The target was a protein annotated as "RNA signal recognition particle 4.5S RNA", from Pseudomonadota.

Target sequence: MSYVWGFLVAVPEENKAAYIESAGKSWPLFRDYGATAHWECWEEDVPEGEVTSFPMAVKREPGEKVVFSWVVFPDKATATRCHESFGNDRRWDDLSMPFDGKRMVYGYFDQVFAQTA

Starting antibody Fv, numbered sequentially along each chain: VH: DVQLQESGPSLVKPSQTLSLTCSVTGDDVYWKNQSWIRKFPGNRLEYMGYVYLEDGTYYNPSLKSRISITRDTSKNQYYLDLNSVTTEDTATYYCANGYLAYWGQGTLVTVSA VL: DIVLTQSPATLSVTPGNSVSLSCRASQSSDDDFHWYQQKSHESPRLLIKFKDKRASGIPSRFSGSGSGTDFTLSINSVETEDFGMYFCQQDENGKITFGGGTKLEIK

A model of the two together, with the target as the first chain:
Amino acid sequence: MSYVWGFLVAVPEENKAAYIESAGKSWPLFRDYGATAHWECWEEDVPEGEVTSFPMAVKREPGEKVVFSWVVFPDKATATRCHESFGNDRRWDDLSMPFDGKRMVYGYFDQVFAQTA
Amino acid sequence: DVQLQESGPSLVKPSQTLSLTCSVTGDDVYWKNQSWIRKFPGNRLEYMGYVYLEDGTYYNPSLKSRISITRDTSKNQYYLDLNSVTTEDTATYYCANGYLAYWGQGTLVTVSA
Amino acid sequence: DIVLTQSPATLSVTPGNSVSLSCRASQSSDDDFHWYQQKSHESPRLLIKFKDKRASGIPSRFSGSGSGTDFTLSINSVETEDFGMYFCQQDENGKITFGGGTKLEIK
């Protein structure tokens, strides 16, 4: 079963193109570390919520959109090596992060169910 | 872009702990490593180590028993503690962000009795 | 540890001429090799990353080359603002070392 790095970010709408460019530049690096898939999903119709919501989770501010994203790895060991490289592989420094990184929500997940048509 | 400023004492006595602060500003600074580097008299540079988020730390093995690099994310501040200093630790200390892409102005620290 | 040996220690040049600065690594450093400039009373500035890629905002007169153990920083048509110290730097799995520097000075 796969191992997933999932994240949410709040991106200023004017930075959408820069965000997509950065995601594209990141894929070869993720792939070099063994990632098998990468999805970046821009907010289209996301409820504001009452108790909780995607906007609440990232403390979205006026003019921002939520991005719902994940990177898939074959196992925990592969994902761990990729994560450790964030601190010591200068290639990651070429990527812009055109959003407030402190509000980024992220974590690692076991894929416990998957079906594709 | 990224700006860094070192602060702390300019004079430290032998055997004490040298403590410096790096204040960092800029758009994309949180998800970047934060390093300390020093330059000795005679222009020799030494990489001291980095911190990255809550779980990434590296210390130069020559310093590992004496060095601590920590952070306060709410203040965008990064800290260097170097224990048990000697006159050989006299240097200009720099902080840097983004794998040495951005450097502070540097602060001269003299270790003298 | 990888030792970086820079040569020459001092290089005198008349503005408008071109120069090359050498850095030799004790072991292969591949592409994880970088160059910095430090002018008097200033902090180091990243010039070249990954042996041959200019950092943001660096003039095109600066270029890097090399492979294996031998690396070169070239400055085409040196300008008066280019005088100062130049350092090479390598990264072996987070183990960073610097060369001893080359001082570029006016002839």

All structures and binding changes were predicted by a computational model, and none was measured.

## Design 1

Heavy N33V greatly weakened predicted binding. In CDR-H1, N33 had packed against target G87 and hydrogen-bonded to its backbone. Valine's side chain cannot form that bond, which may explain why no reliable pose emerged. The starting antibody remained the incumbent.

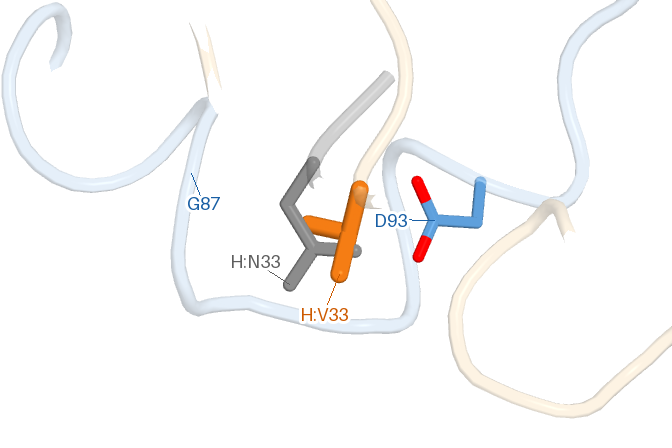
Heavy N33V near target G87 and D93, with the old side chain gray, the new one orange and target residues blue. Each close-up shows one of several predicted models, with close polar atoms joined by dashes; a bond that most other predictions lack is treated as absent in the text.

## Design 2

Heavy Y52F pushed predicted binding downward and was discarded. Both CDR-H2 rings lay against target F86 and G87, so local contacts did not explain the decline. Elsewhere, heavy K32 lost its salt bridge to target D93, and heavy D28 left target M97 and neared the like-charged D100.

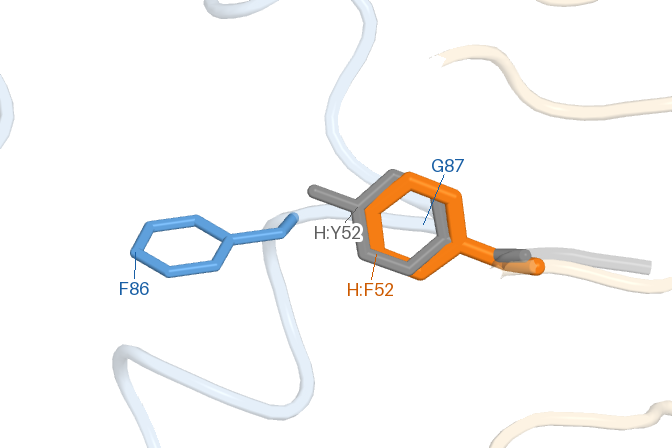
Heavy Y52F beside target F86 and G87.

## Design 3

Against the incumbent, light D91W proved far inferior in predicted binding. This CDR-L3 aspartate had only grazed target N88. The variant could not be placed with confidence, perhaps because the indole was too bulky.

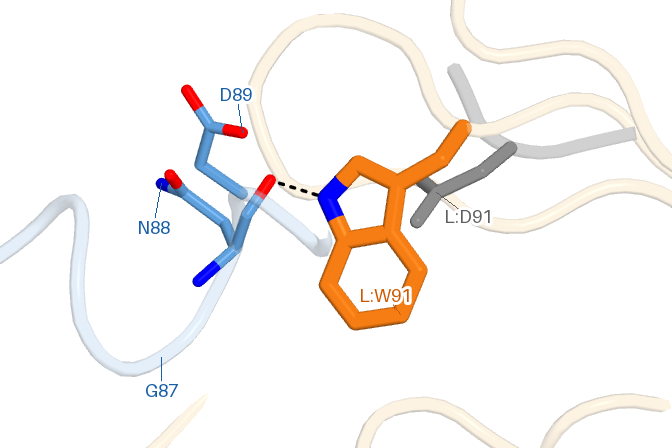
Light D91W near target G87, N88 and D89.

## Design 4

The binding outlook for heavy Y30R/Y99F with light D91V was negative. Heavy R30 exchanged packing on target G101 and K102 for backbone hydrogen bonds to K102 and M104 and contact with Y106. Heavy F99 retained the tyrosine's contacts and added target D93, while light V91 remained peripheral. No single mutation could be blamed, and none was kept.

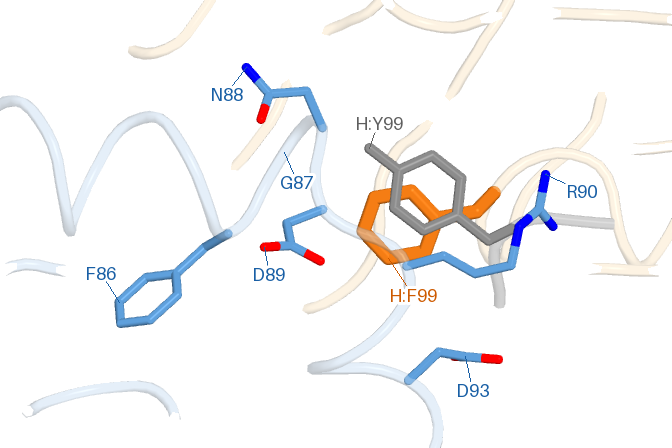
Heavy Y99F beside target F86 through R90 and D93.

## Design 5

Modelled binding by heavy Y30G trailed far behind the incumbent's, with no dependable pose. Glycine removed the ring that had covered target G101 and K102, and probably loosened CDR-H1 as well.

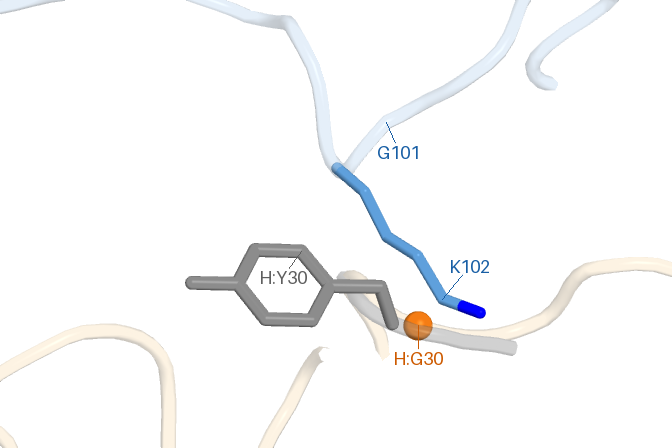
Heavy Y30G near target G101 and K102.

## Design 6

With heavy Y50A, the antibody was expected to bind much worse. The CDR-H2 tyrosine had rested on target G87 and N88, a surface that a methyl group presumably could not reach. The predicted complex was uncertain.

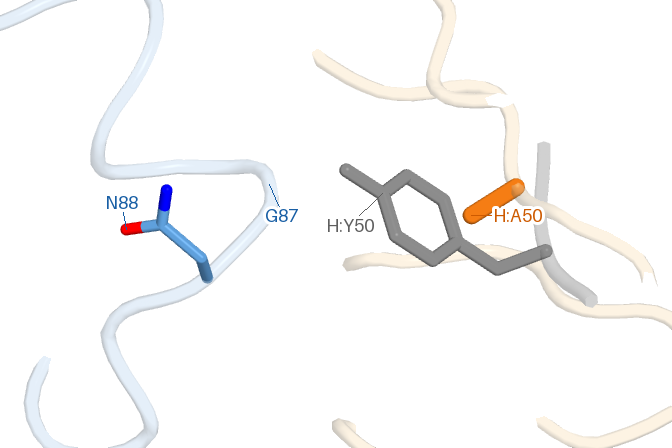
Heavy Y50A near target G87 and N88.

## Design 7

Light G94T left predicted binding essentially unchanged. Threonine turned a marginal CDR-L3 contact with target N88 into packing, and light D91 gained a salt bridge to target R90. These additions brought no evident benefit, and the incumbent stood.

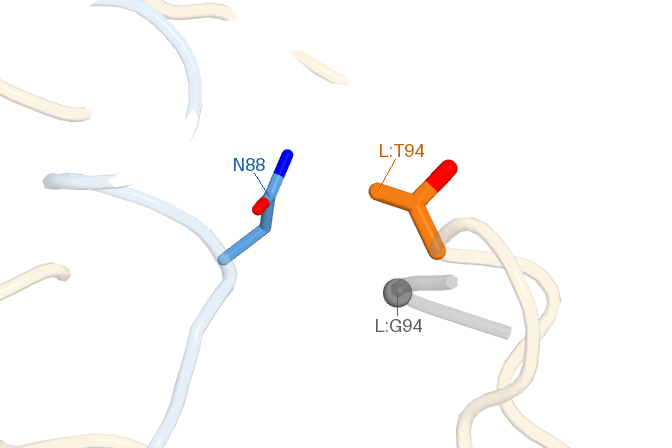
Light G94T beside target N88.

## Design 8

Heavy Y99D drove computed binding sharply downward and yielded no trustworthy pose. In CDR-H3, Y99 had spanned target G87 through R90, with its backbone hydrogen-bonded to R90. Aspartate probably offered too little surface and brought negative charge near target D89 and D93.

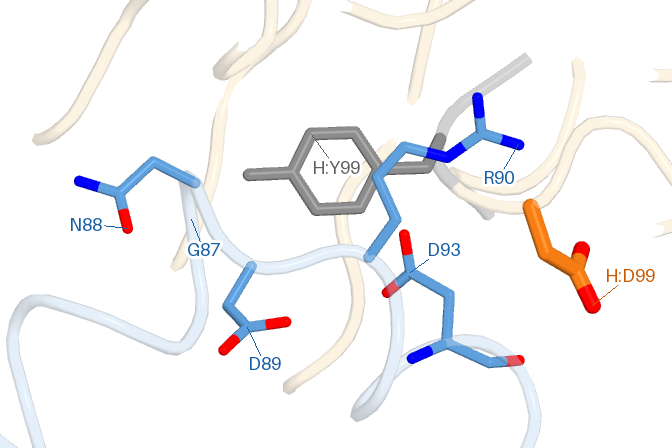
Heavy Y99D near target G87 through R90 and D93.

## Design 9

Heavy D28E was indistinguishable from the incumbent in predicted binding and was not retained. The longer CDR-H1 acid lost contact with target M97 and lay near the like-charged D100, suggesting that the M97 contact contributed little.

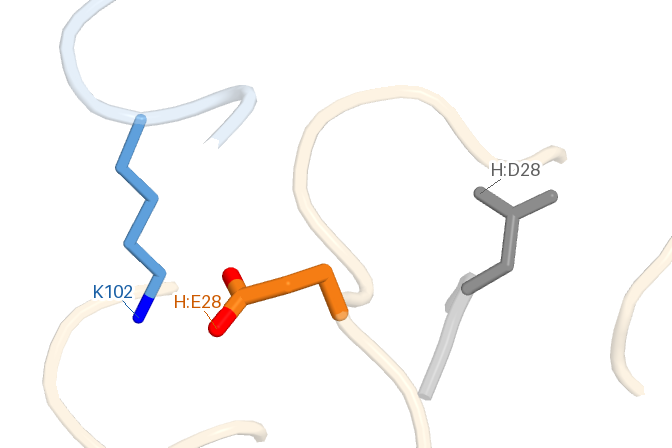
Heavy D28E near target K102, with the old binder superimposed on the new pose.

## Design 10

The binding outlook for heavy A101L was positive, and it became the incumbent. Alanine had scarcely reached target D93, whereas leucine packed against it, plausibly filling space beside CDR-H3. Heavy Y99 gained a backbone hydrogen bond to D93 but left target G87, and light L46 met target R90. Heavy K32 traded its D93 salt bridge for packing.

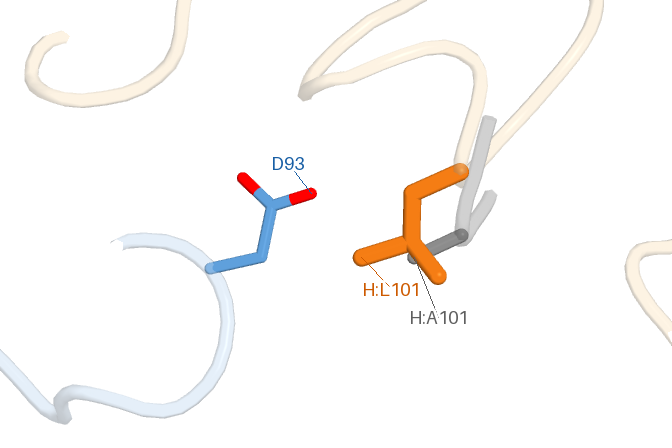
Heavy A101L beside target D93.

## Design 11

Predicted binding by heavy L53G/D55N with light H34L fell far below the incumbent's. Both CDR-H2 positions disengaged, losing packing on target Y106 and a hydrogen bond to target H83, respectively. Light L34 still touched target R90 but lacked the histidine's hydrogen bond. A new salt bridge from light D32 to R90 apparently did not offset these combined losses.

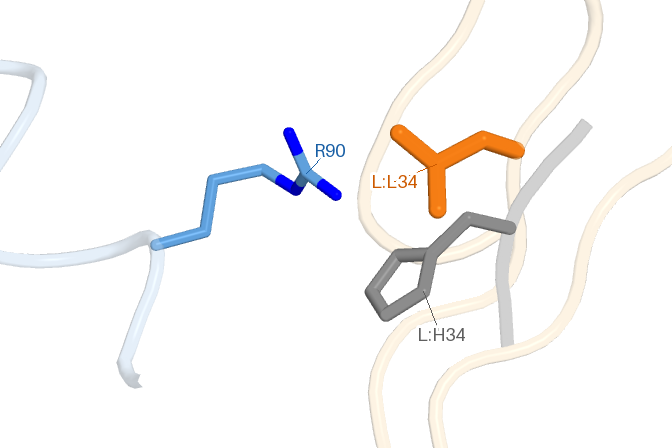
Light H34L beside target R90.

## Design 12

With heavy D55E/L100Y/L101F, binding was expected to be much worse. The original residues had, respectively, hydrogen-bonded to target H83, brushed R90 and packed on D93. Two added rings may have crowded CDR-H3, but without a credible pose the cause remained unresolved.

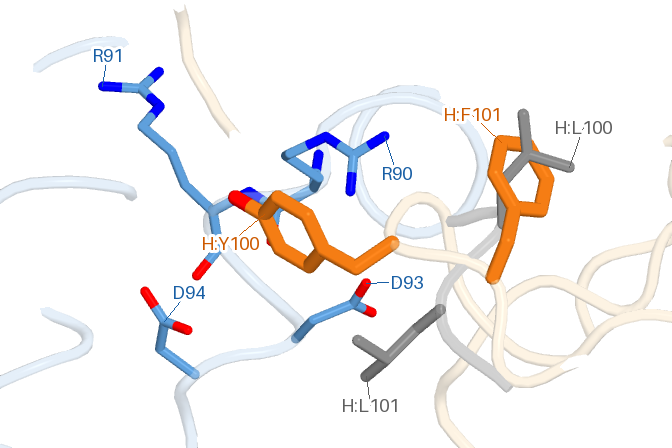
Heavy L100Y/L101F near target R90, R91, D93 and D94, with the variant superimposed on the earlier design's pose.

## Design 13

Heavy E54F/Y58N/G98R strengthened predicted binding and became the incumbent, retaining A101L. Where E54 had only skimmed target Y106, F54 packed among F7, H83, F86, M104 and Y106, a largely nonpolar patch suited to a ring, and its backbone hydrogen-bonded to H83. Heavy R98 replaced a glancing contact with target D93 by hydrogen bonds to N88 and the G87 backbone. Position 58 made no lasting contact in either form.

The pose also shifted. Heavy Y52 reached target H83 and E84, and the heavy N33 hydrogen bond moved from the G87 backbone to that of F86. The gain could not be assigned to one mutation.

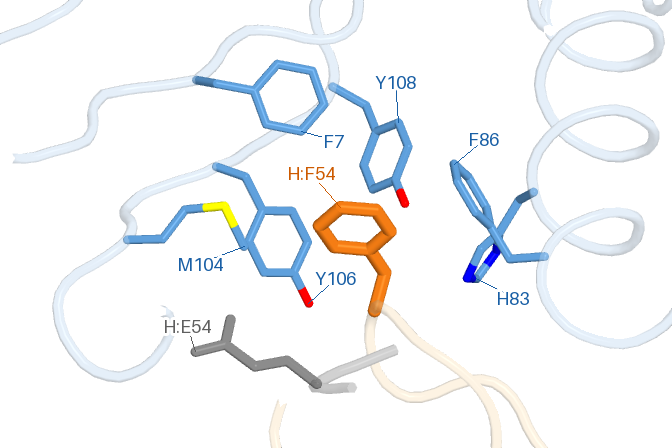
Heavy E54F among target F7, H83, F86, M104, Y106 and Y108, with the old binder superimposed on the new pose.

## Design 14

Heavy N33R/F54T with light F50V pushed predicted binding steeply downward. Heavy T54 kept only Y106 of the target's nonpolar patch, and light V50 lost the CDR-L2 ring's contact with target R90. Heavy R33 bonded to the target backbone at G87 instead of F86, while heavy R98 lost both hydrogen bonds. Reduced aromatic packing was a plausible contributor, though it was not isolated.

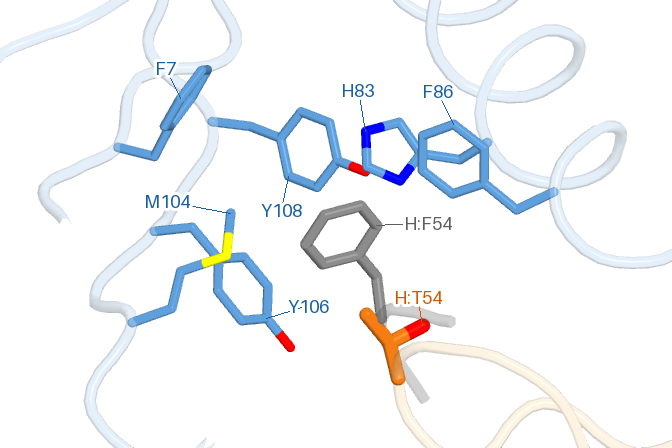
Heavy F54T near target F7, H83, F86, M104, Y106 and Y108.

## Design 15

Set against the incumbent, heavy Y99W was superior in modelled binding and was carried forward. Tyrosine had by then packed on target R90 and D93. Tryptophan covered N88 and R90 and hydrogen-bonded to D93. Its broad ring and NH donor appeared to suit this site, consistent with the poor result for aspartate.

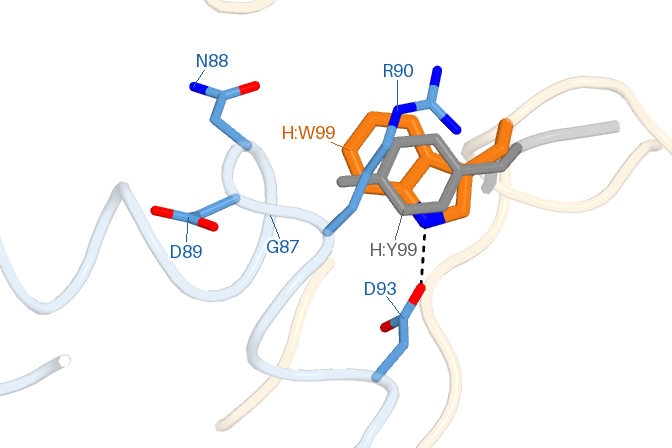
Heavy Y99W beside target G87 through R90 and D93.

## Design 16

The binding outlook for heavy Y52N was strongly negative. Tyrosine had covered target H83, E84, F86 and G87, whereas asparagine only brushed H83 and G87. Heavy L53 and F54 lost their backbone bonds to H83, and heavy Y50 its bond to target N88. Together with Y52F, this suggested that both ring and hydroxyl helped seat CDR-H2.

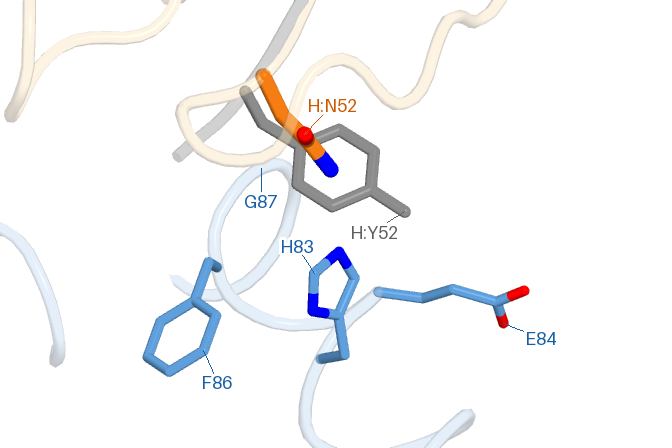
Heavy Y52N near target H83, E84, F86 and G87.

## Design 17

Computed binding by light N93E resembled that of the incumbent, which was retained. Both CDR-L3 residues lay at the fringe of target N88, probably too loosely engaged for the charge to matter.

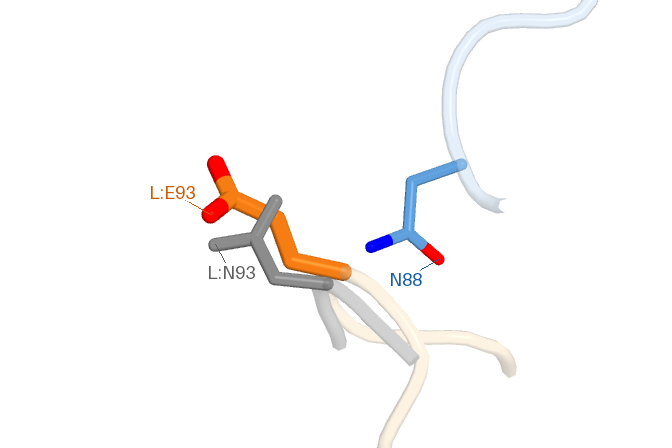
Light N93E near target N88.

## Design 18

With heavy Y50H, the antibody was predicted to bind far worse. Histidine bonded to the target G87 backbone but gave up tyrosine's packing there and its hydrogen bond to N88. Heavy N33 and Y52 also lost contacts, although heavy K32 gained bonds to the target backbone. As with alanine, the smaller residue seemed unable to replace tyrosine's reach.

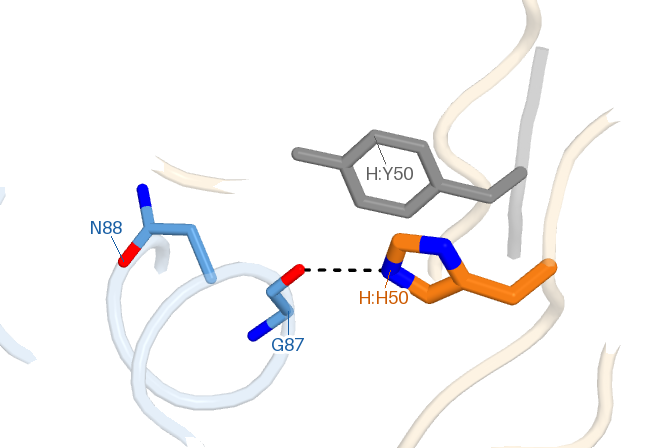
Heavy Y50H beside target G87 and N88.

## Final design and target preferences

Design 15 was the best overall, carrying heavy E54F/Y58N/G98R/Y99W/A101L and an unchanged light chain. Its interface was confidently modelled, and its predicted binding far exceeded that of the starting antibody.

Final sequence: VH: DVQLQESGPSLVKPSQTLSLTCSVTGDDVYWKNQSWIRKFPGNRLEYMGYVYLFDGTNYNPSLKSRISITRDTSKNQYYLDLNSVTTEDTATYYCANRWLLYWGQGTLVTVSA VL: DIVLTQSPATLSVTPGNSVSLSCRASQSSDDDFHWYQQKSHESPRLLIKFKDKRASGIPSRFSGSGSGTDFTLSINSVETEDFGMYFCQQDENGKITFGGGTKLEIK

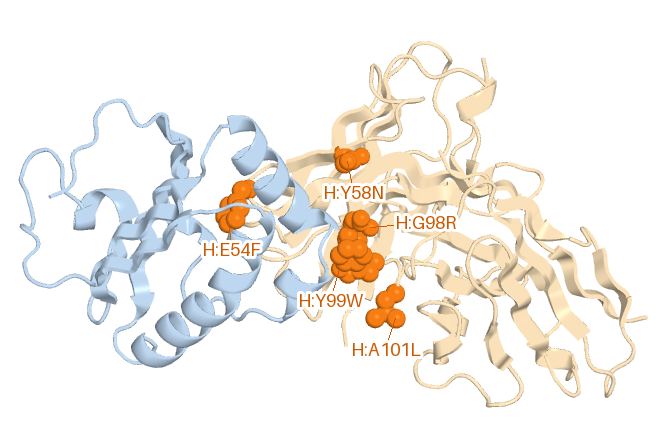
The final complex, with the target pale blue, the binder pale orange and side chains differing from the start as orange spheres.

The predictions favored aromatic coverage of target H83 through R90, supported by hydrogen bonds. Tyrosine was preferred at heavy 50 and 52, and tryptophan at heavy 99, where it could also bond to target D93. Heavy N33 contributed a small polar side chain facing the target backbone, and leucine outperformed alanine at heavy 101. Heavy F54 on the nonpolar patch around target F86, M104 and Y106, and heavy R98 at G87 and N88, were favored as part of a set. Heavy Y30 and W31 covered the region around target G101, while light D32 and F50 supplied a countercharge and a ring for target R90.

The predictions disfavored shrinking the aromatic residues at heavy 30, 50 and 52, placing valine at heavy 33 or an acid at heavy 99, and introducing tryptophan at light 91. The mutations tried at heavy 28 and light 93 and 94 offered no computed advantage.